# Nanobody Recognition of a P-II Family Protein

The target was a P-II family nitrogen regulatory protein from Thermodesulfobacteriota: MDMYWVFYDAAYDEDVMETLEGCCVTGFTKWDRVLGKGPHAVPKMDNAVWPGYNCAVVVVALDEESAHLRASLLELRKKLGGRGMEIFRTGAERIEDEQV

The starting nanobody, numbered sequentially along its chain, was: EVQLLESGGGLVQAGDSLRLSCAASGRNTNSSAMGWFRQAPGKEREFVAAITGLLGKTYYADSVKGRFTISRDNAKNTVYLQMNSLKPEDTAIYYCAARRYYSGRNYGSEEKYDYWGQGTQVTVSS

Backbone model:
């Protein structure tokens, strides 16, 4: 299974969340306000010096769903102008309870 | 906090057009869903139209599809409802509403909207 991390400008939140629902994503973890700096951008620290903030969402997708989710997120980023949305994928394993 | 102020209501004849405006103040609402609801006397408030995030996707109740158009002017932080071919059954108080957060694709559920205007009266005579 794949774990997707999406970091995005908070202004994109409606569009990102609508896209996830369209992919029938059944589970996610979301941070409504995260602070940080991309390597080629000014910081977003939600203050007078560096205004603005991001959201972050994590989705774990099974292999058969992963390609559709990835394609949908890439299409969305293109429609939003290709900036302010970082998408990362890593392999993931769910840790289950040990059976006795 | 967000405040919403509707304007543009009035008395018109069947077949006429009106444009409603909803000016938003406070937080920027051009990145979240905004919509119009209406309530006729003695009836429950019903969904009319919504416009979503920065991509600006639009949704309409079946009763107004093809006659009404929702749009947004992000520079003015204002949402519009262009109402064409008005009918007596369109008579209602029209409310502007906005969501603070994404709460699902059901844009017709009034409980999903966190901010509401005071309403503007539209009366369509036969």
């Amino acid at each position: 299974m794949d774990m997707y991390w999406v970091f995005y400008d908070a202004a994109y939140d409606e569009d990102v969340m609508e896209t996830l629902e369209g992919c029938c994503v059944t589970g996610f973890t979301k941070w409504d306000r995260v602070l940080g700096k991309g390597p080629h951008a000014v910081p977003k620290m939600d203050n007078a010096v560096w205004p603005g903030y991001n959201c972050a969402v994590v989705v774990v997708a099974l292999d058969e769903e992963s390609a559709h989710l990835r394609a949908s997120l890439l299409e969305l980023r293109k429609k939003l102008g290709g900036r302010g949305m970082e998408i990362f994928r890593t392999g993931a394993e769910r840790i289950e309870d040990e059976q006795v | 906090e967000v405040q919403l102020l509707e304007s543009g209501g009035g008395l018109v004849q069947a077949g006429d057009s009106l444009r409603l405006s909803c000016a938003a103040s406070g937080r920027n609402t051009n990145s979240s869903a905004m919509g119009w609801f209406r309530q006729a006397p003695g009836k429950e408030r019903e969904f009319v139209a919504a416009i979503t995030g920065l991509l600006g996707k639009t949704y309409y109740a079946d009763s107004v599809k093809g006659r009404f158009t929702i749009s947004r002017d992000n520079a003015k932080n204002t949402v519009y409802l262009q109402m064409n071919s008005l009918k007596p059954e369109d008579t209602a108080i029209y409310y502007c509403a906005a969501r603070r957060y994404y709460s699902g694709r059901n844009y017709g559920s009034e409980e999903k909207y966190d901010y509401w205007g005071q309403g503007t009266q539209v009366t369509v005579s036969s």

All structures and binding outcomes here were computed, and none was checked by experiment.

## The acidic helix

Trial 1 combined L55Y, Y102L and Y107V, and predicted affinity fell sharply. The binder's Leu55 had rested against target Asp15, Lys79 and Leu80, while its Tyr102 and Tyr107 hydrogen-bonded to the helical glutamates 14, 18 and 21. Leucine and valine lack the necessary hydroxyl, but the variant could not be placed reliably and no single change could be blamed.

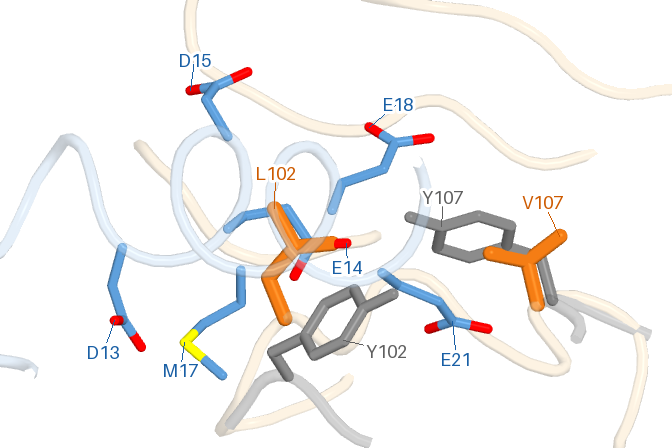
Y102L and Y107V on the starting pose near target Glu14, Glu18 and Glu21, with old side chains gray, new ones orange and target residues blue. Each close-up shows one of several predicted models, with close polar atoms joined by dashes; the text counts only contacts that most of the models share.

Trial 2, Y107D, came out ahead in the prediction and became the incumbent. In CDR3, Asp107 gave up the tyrosine's hydrogen bonds to target Glu14 and Glu18 and found no lasting partner. The binder's Arg105 left target Glu18 and gained a salt bridge to Glu21, so any benefit was probably indirect.

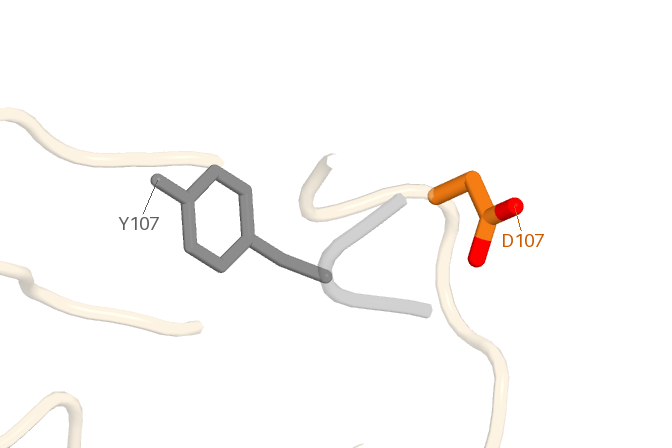
Y107D, with no target residue near enough to be shown.

Trial 3 introduced A33P, T52L and Y102L, which were predicted to weaken binding greatly. The binder's Ala33 had only grazed target Glu14, but its Thr52 and Tyr102 had hydrogen-bonded to target Glu18 and Glu21, respectively. Losing those hydroxyls or constraining CDR1 with proline might have been responsible; no dependable pose emerged to settle it.

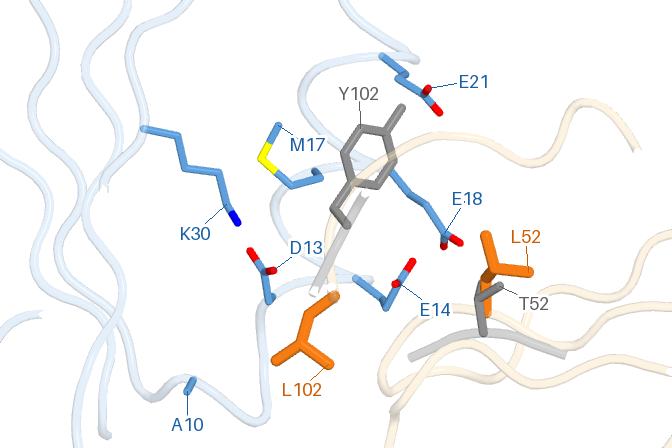
T52L and Y102L on the incumbent's pose, near target Glu14, Met17, Glu18 and Glu21.

## CDR2 and its neighbours along the helix

In trial 4, S31F and L54G raised predicted affinity, and both were carried forward. The binder's Phe31 made less contact with target Ala11 than serine had. In CDR2, Gly54 gave up leucine's packing on target Ala11 and Tyr12, but kept its backbone hydrogen bond to Asp15 and added one to the backbone of Ala11. Removing the side chain plausibly let the loop lie closer. The binder's Asn28 also reached target Asp46.

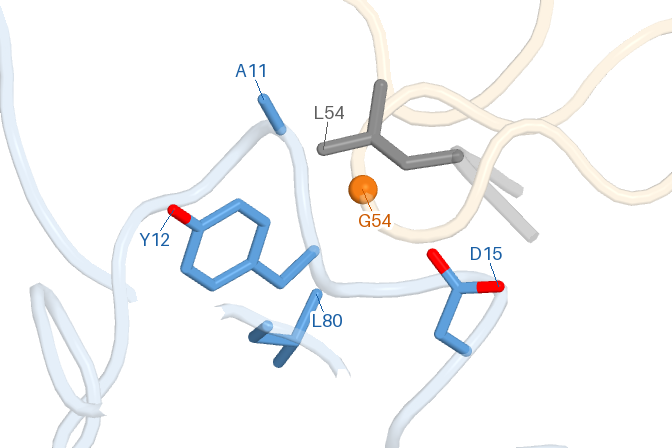
L54G beside target Ala11, Tyr12 and Asp15.

Trial 5, K57Y, fell behind in the prediction. Lys57 of CDR2 had formed a salt bridge with target Glu18, whereas tyrosine merely brushed Asp15 and Lys79. The binder's Tyr59 also lost its hydrogen bond to that glutamate. A positive charge appeared to suit this spot better than a neutral ring.

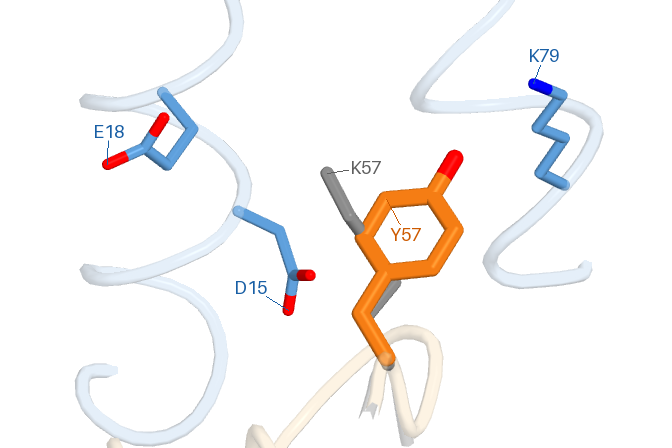
K57Y among target Asp15, Glu18 and Lys79.

Trial 6 paired G53R with D107Y and left predicted affinity about level, so the incumbent stayed. The binder's Arg53 lay against target Ala11, which glycine had scarcely reached, and Tyr107 recovered its hydrogen bonds to target Glu14 and Glu18. The backbone bond between binder Gly54 and target Ala11 disappeared, possibly cancelling these gains.

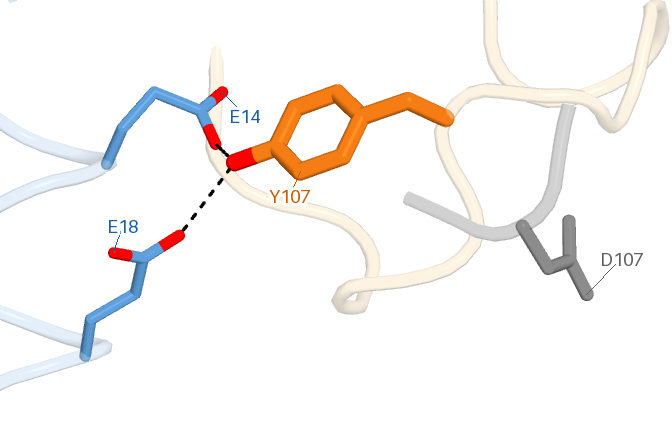
D107Y beside target Glu14 and Glu18.

Trial 7, G54M, was predicted to weaken binding. Methionine packed against target Ala11 and Tyr12 but forfeited the backbone bond to Ala11, and the binder's Thr52 lost its hydrogen bond to target Asp15. Close approach of the main chain seemed worth more here than added hydrophobic contact.

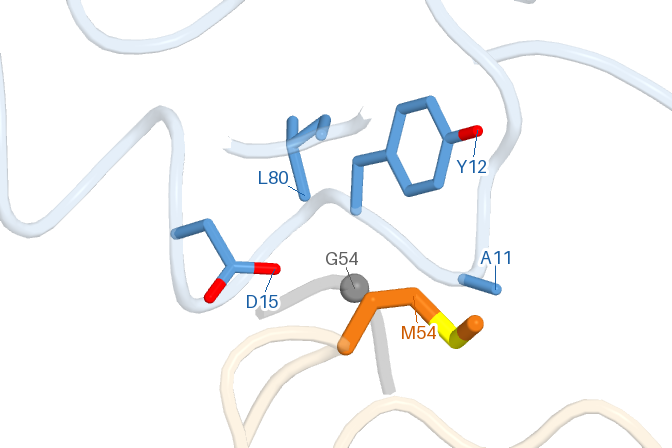
G54M next to target Ala11, Tyr12 and Asp15.

With G54L in trial 8, predicted affinity dropped steeply. The variant had no trustworthy pose in which to follow glycine's bonds to target Ala11 and Asp15. Leucine had been accommodated in the starting design, so its cost apparently depended on context, perhaps on the binder's Phe31. Because this variant retained Phe31, it also pointed to glycine as the useful change in trial 4.

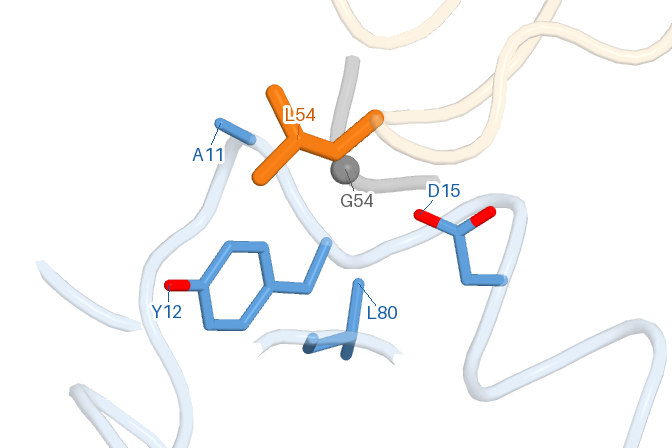
G54L with target Ala11, Tyr12, Asp15 and Leu80.

## CDR3 and the target's carboxylates

Trial 9, G53E with Y102K, came out behind in the prediction. The binder's Tyr102 had lain across target Asp13, Glu14 and Met17, bonding to Asp13 through its backbone and to Glu21 through its side chain. In a shifted pose, Lys102 touched target Tyr53 instead, while binder Glu53 packed on target Ala11 more than glycine had. Either change could have caused the shift, which also separated binder Asn28 from target Asp46.

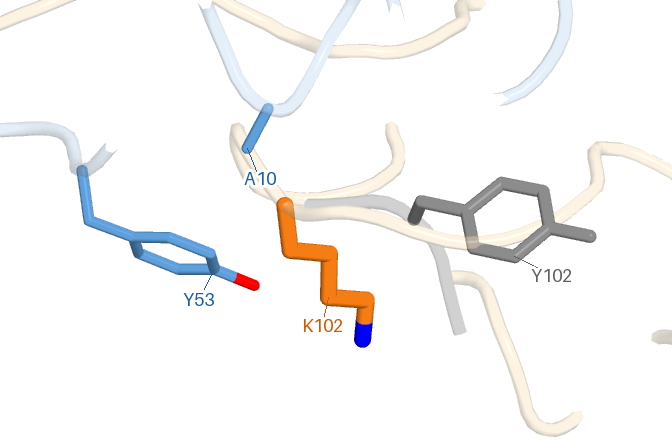
Y102K near target Ala10 and Tyr53.

Y59R and Y102R, in trial 10, lowered predicted affinity. The binder's Arg59 did not keep tyrosine's hydrogen bond to target Glu18, and Arg102 abandoned the helix for a glancing contact with target Lys30. Although the surface was acidic, neither arginine formed a salt bridge, suggesting that charge needed suitable geometry to be useful.

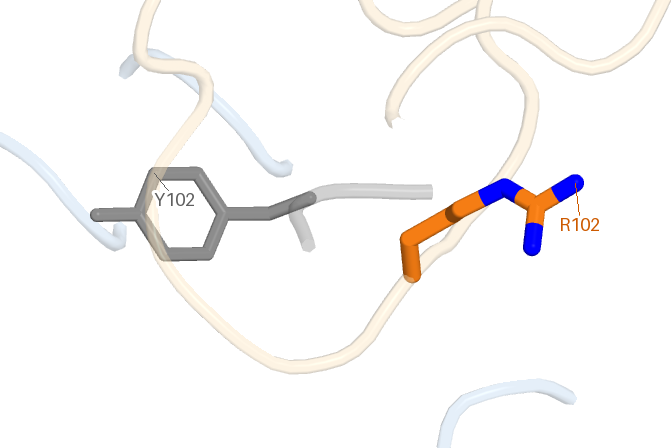
Y102R, with no target residue within drawing distance.

Trial 11 brought together N28D, G54L and D107Y and finished far behind in the prediction, without a credible pose. N28D put a negative charge where the binder's asparagine had bonded to target Asp46, and D107Y replaced a residue with no steady partner. G54L had been very costly alone and could have accounted for the result.

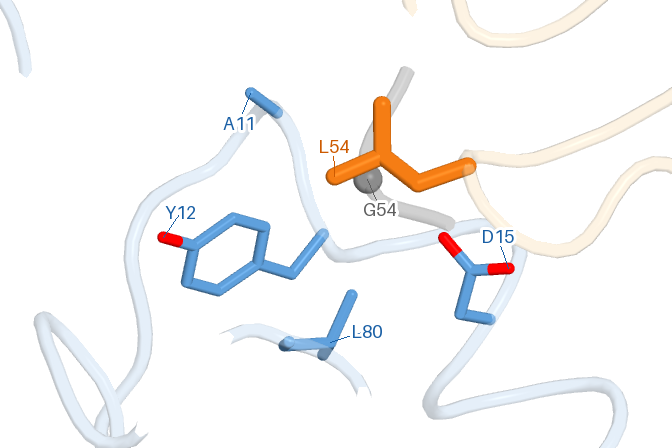
G54L beside target Ala11, Tyr12 and Asp15.

Trial 12, N106D, made no appreciable difference to predicted binding and was not kept. Asn106 of CDR3 had hardly touched target Glu14, and aspartate placed a like charge nearby. Any repulsion was apparently tolerable at this marginal contact.

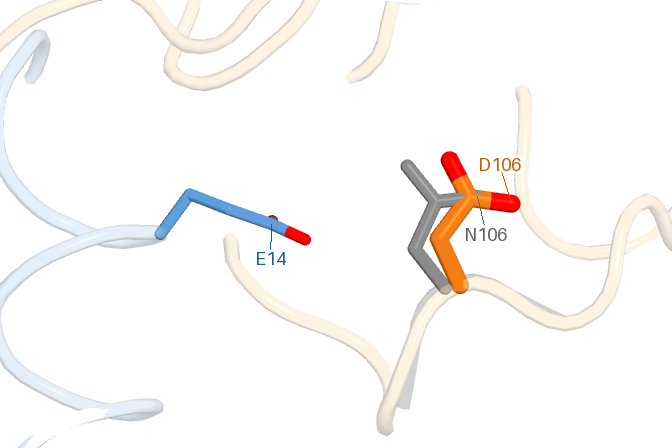
N106D close to target Glu14.

In trial 13, Y59T, Y101H and D107Y together were predicted to strengthen binding, giving a new incumbent. The binder's Thr59 dropped tyrosine's hydrogen bond to target Glu18, while Tyr107 again bonded to Glu14 and Glu18. Binder His101 preserved packing on target Asp32 and Tyr53 and a hydrogen bond to the latter, but lost contact with Cys55 and the bond to Asp32's backbone. Tyr107 may have taken over from Tyr59, which could explain why a residue profitably removed earlier now fitted, though no change was isolated.

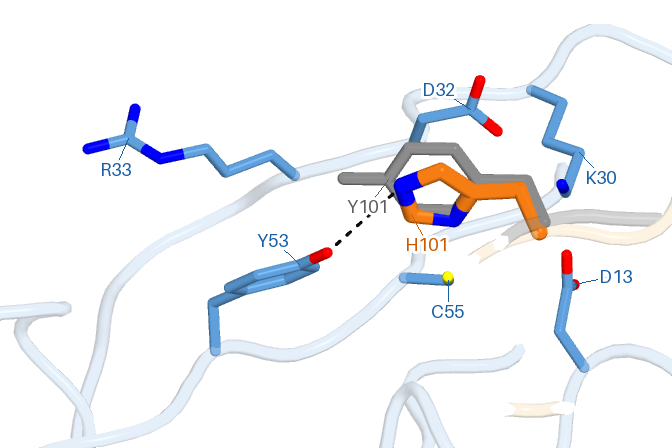
Y101H among target Asp32, Tyr53 and Cys55.

Predicted affinity rose again with R99E in trial 14, and the change was retained. It exchanged a CDR3 salt bridge to target Glu14 for a nearby like charge, so the local contacts did not explain the outcome. Elsewhere, binder Arg27 gained a salt bridge to target Asp46, and binder Ser32 and Thr52 packed on target Asp13 and Asp15, respectively. A small resettling of the interface may have outweighed the repulsion.

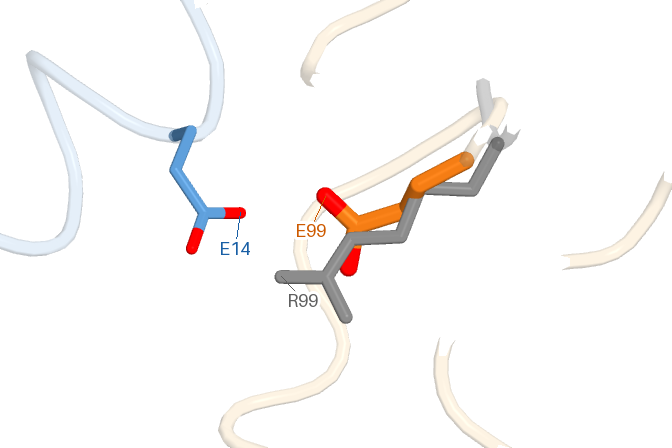
R99E facing target Glu14.

## The Asp46 loop and the helix face

Trial 15 combined R27V, Y102P and Y107I, which were predicted to weaken binding severely. In CDR1, Val27 touched target Ala48 in place of arginine's salt bridge and hydrogen bond to Asp46. Binder Pro102 packed on target Ala10, Asp13 and Tyr53, but lacked the backbone NH and hydroxyl that had bonded to Asp13 and Glu21. Binder Ile107 lost tyrosine's hold on target Glu14 and Glu18. Each change removed hydrogen-bond donors, a likely collective cost.

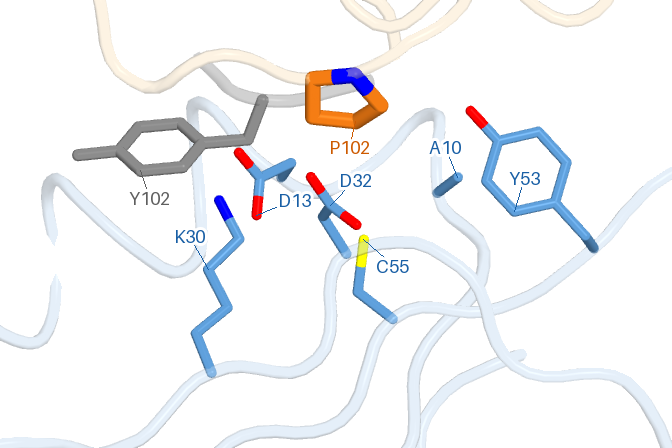
Y102P near target Ala10, Asp13 and Tyr53.

Trial 16, R27F with T52S, trailed the incumbent in the prediction. The binder's Phe27 lay along target Asp46, Asn47 and Ala48 without arginine's polar bonds. Binder Ser52 kept the hydrogen bond to target Asp15 but lost threonine's packing on Glu14 and Asp15. The missing charge, the missing methyl group or both may have mattered.

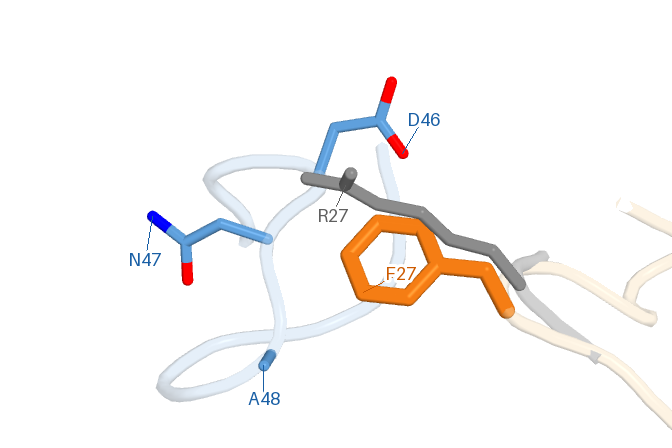
R27F against target Asp46, Asn47 and Ala48.

Trial 17 made Y102G and K112T, and predicted affinity fell a long way. The binder's Gly102 kept the backbone bond to target Asp13 but lost all of tyrosine's side-chain contacts, while Thr112 could not maintain lysine's salt bridge to target Glu14. New backbone bonds from binder Ser103 and Gly104 to that glutamate evidently did not compensate.

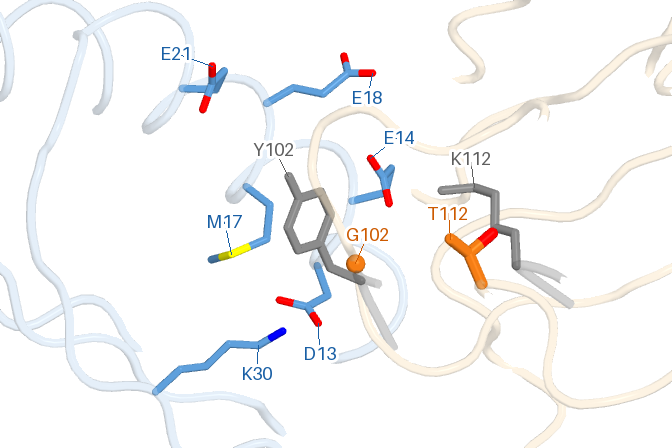
Y102G and K112T near target Asp13, Glu14, Met17 and Glu21.

## The interface as a whole

The best design was that of trial 14, carrying S31F, L54G, Y59T, R99E and Y101H, with Tyr107 restored. It had a confidently modelled interface and stood far ahead of the start in the prediction.

Its sequence was: EVQLLESGGGLVQAGDSLRLSCAASGRNTNFSAMGWFRQAPGKEREFVAAITGGLGKTTYADSVKGRFTISRDNAKNTVYLQMNSLKPEDTAIYYCAAERHYSGRNYGSEEKYDYWGQGTQVTVSS

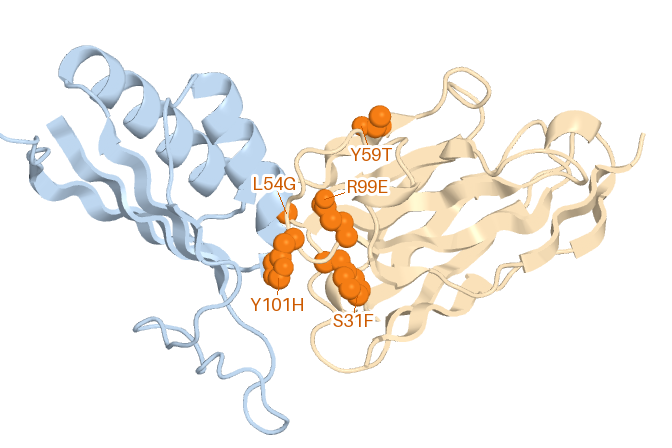
The final complex, with the target pale blue, the binder pale orange and side chains that differ from the start as orange spheres.

The predictions favored a binder that met the target's acidic helix with well-placed hydrogen-bond donors. In CDR2, this meant glycine at 54 for backbone contact with target Ala11 and Asp15, and lysine at 57 opposite Glu18. Alongside them, binder Thr52 bonded to target Asp15, and binder Leu55 covered target Leu76, Lys79 and Leu80.

In CDR3, the favored design used Tyr102 to span the helix from target Asp13 to Glu21, Tyr107 to bridge Glu14 and Glu18, and Lys112 to pair with Glu14. Every variant lacking Tyr102 fell behind, although each carried other changes, whereas the value of Tyr107 depended on context. Beyond the helix, binder His101 met target Asp32 and Tyr53, and the polar Arg27 and Asn28 of CDR1 held target Asp46.

The predictions argued against bulk at binder position 54 and against trading the polar contacts at 27, 57 and 102 for hydrophobic ones. They also argued against choosing by charge alone: added positive residues brought no net gain in the combinations tried, while acidic ones were tolerated at 106 and favored at 99.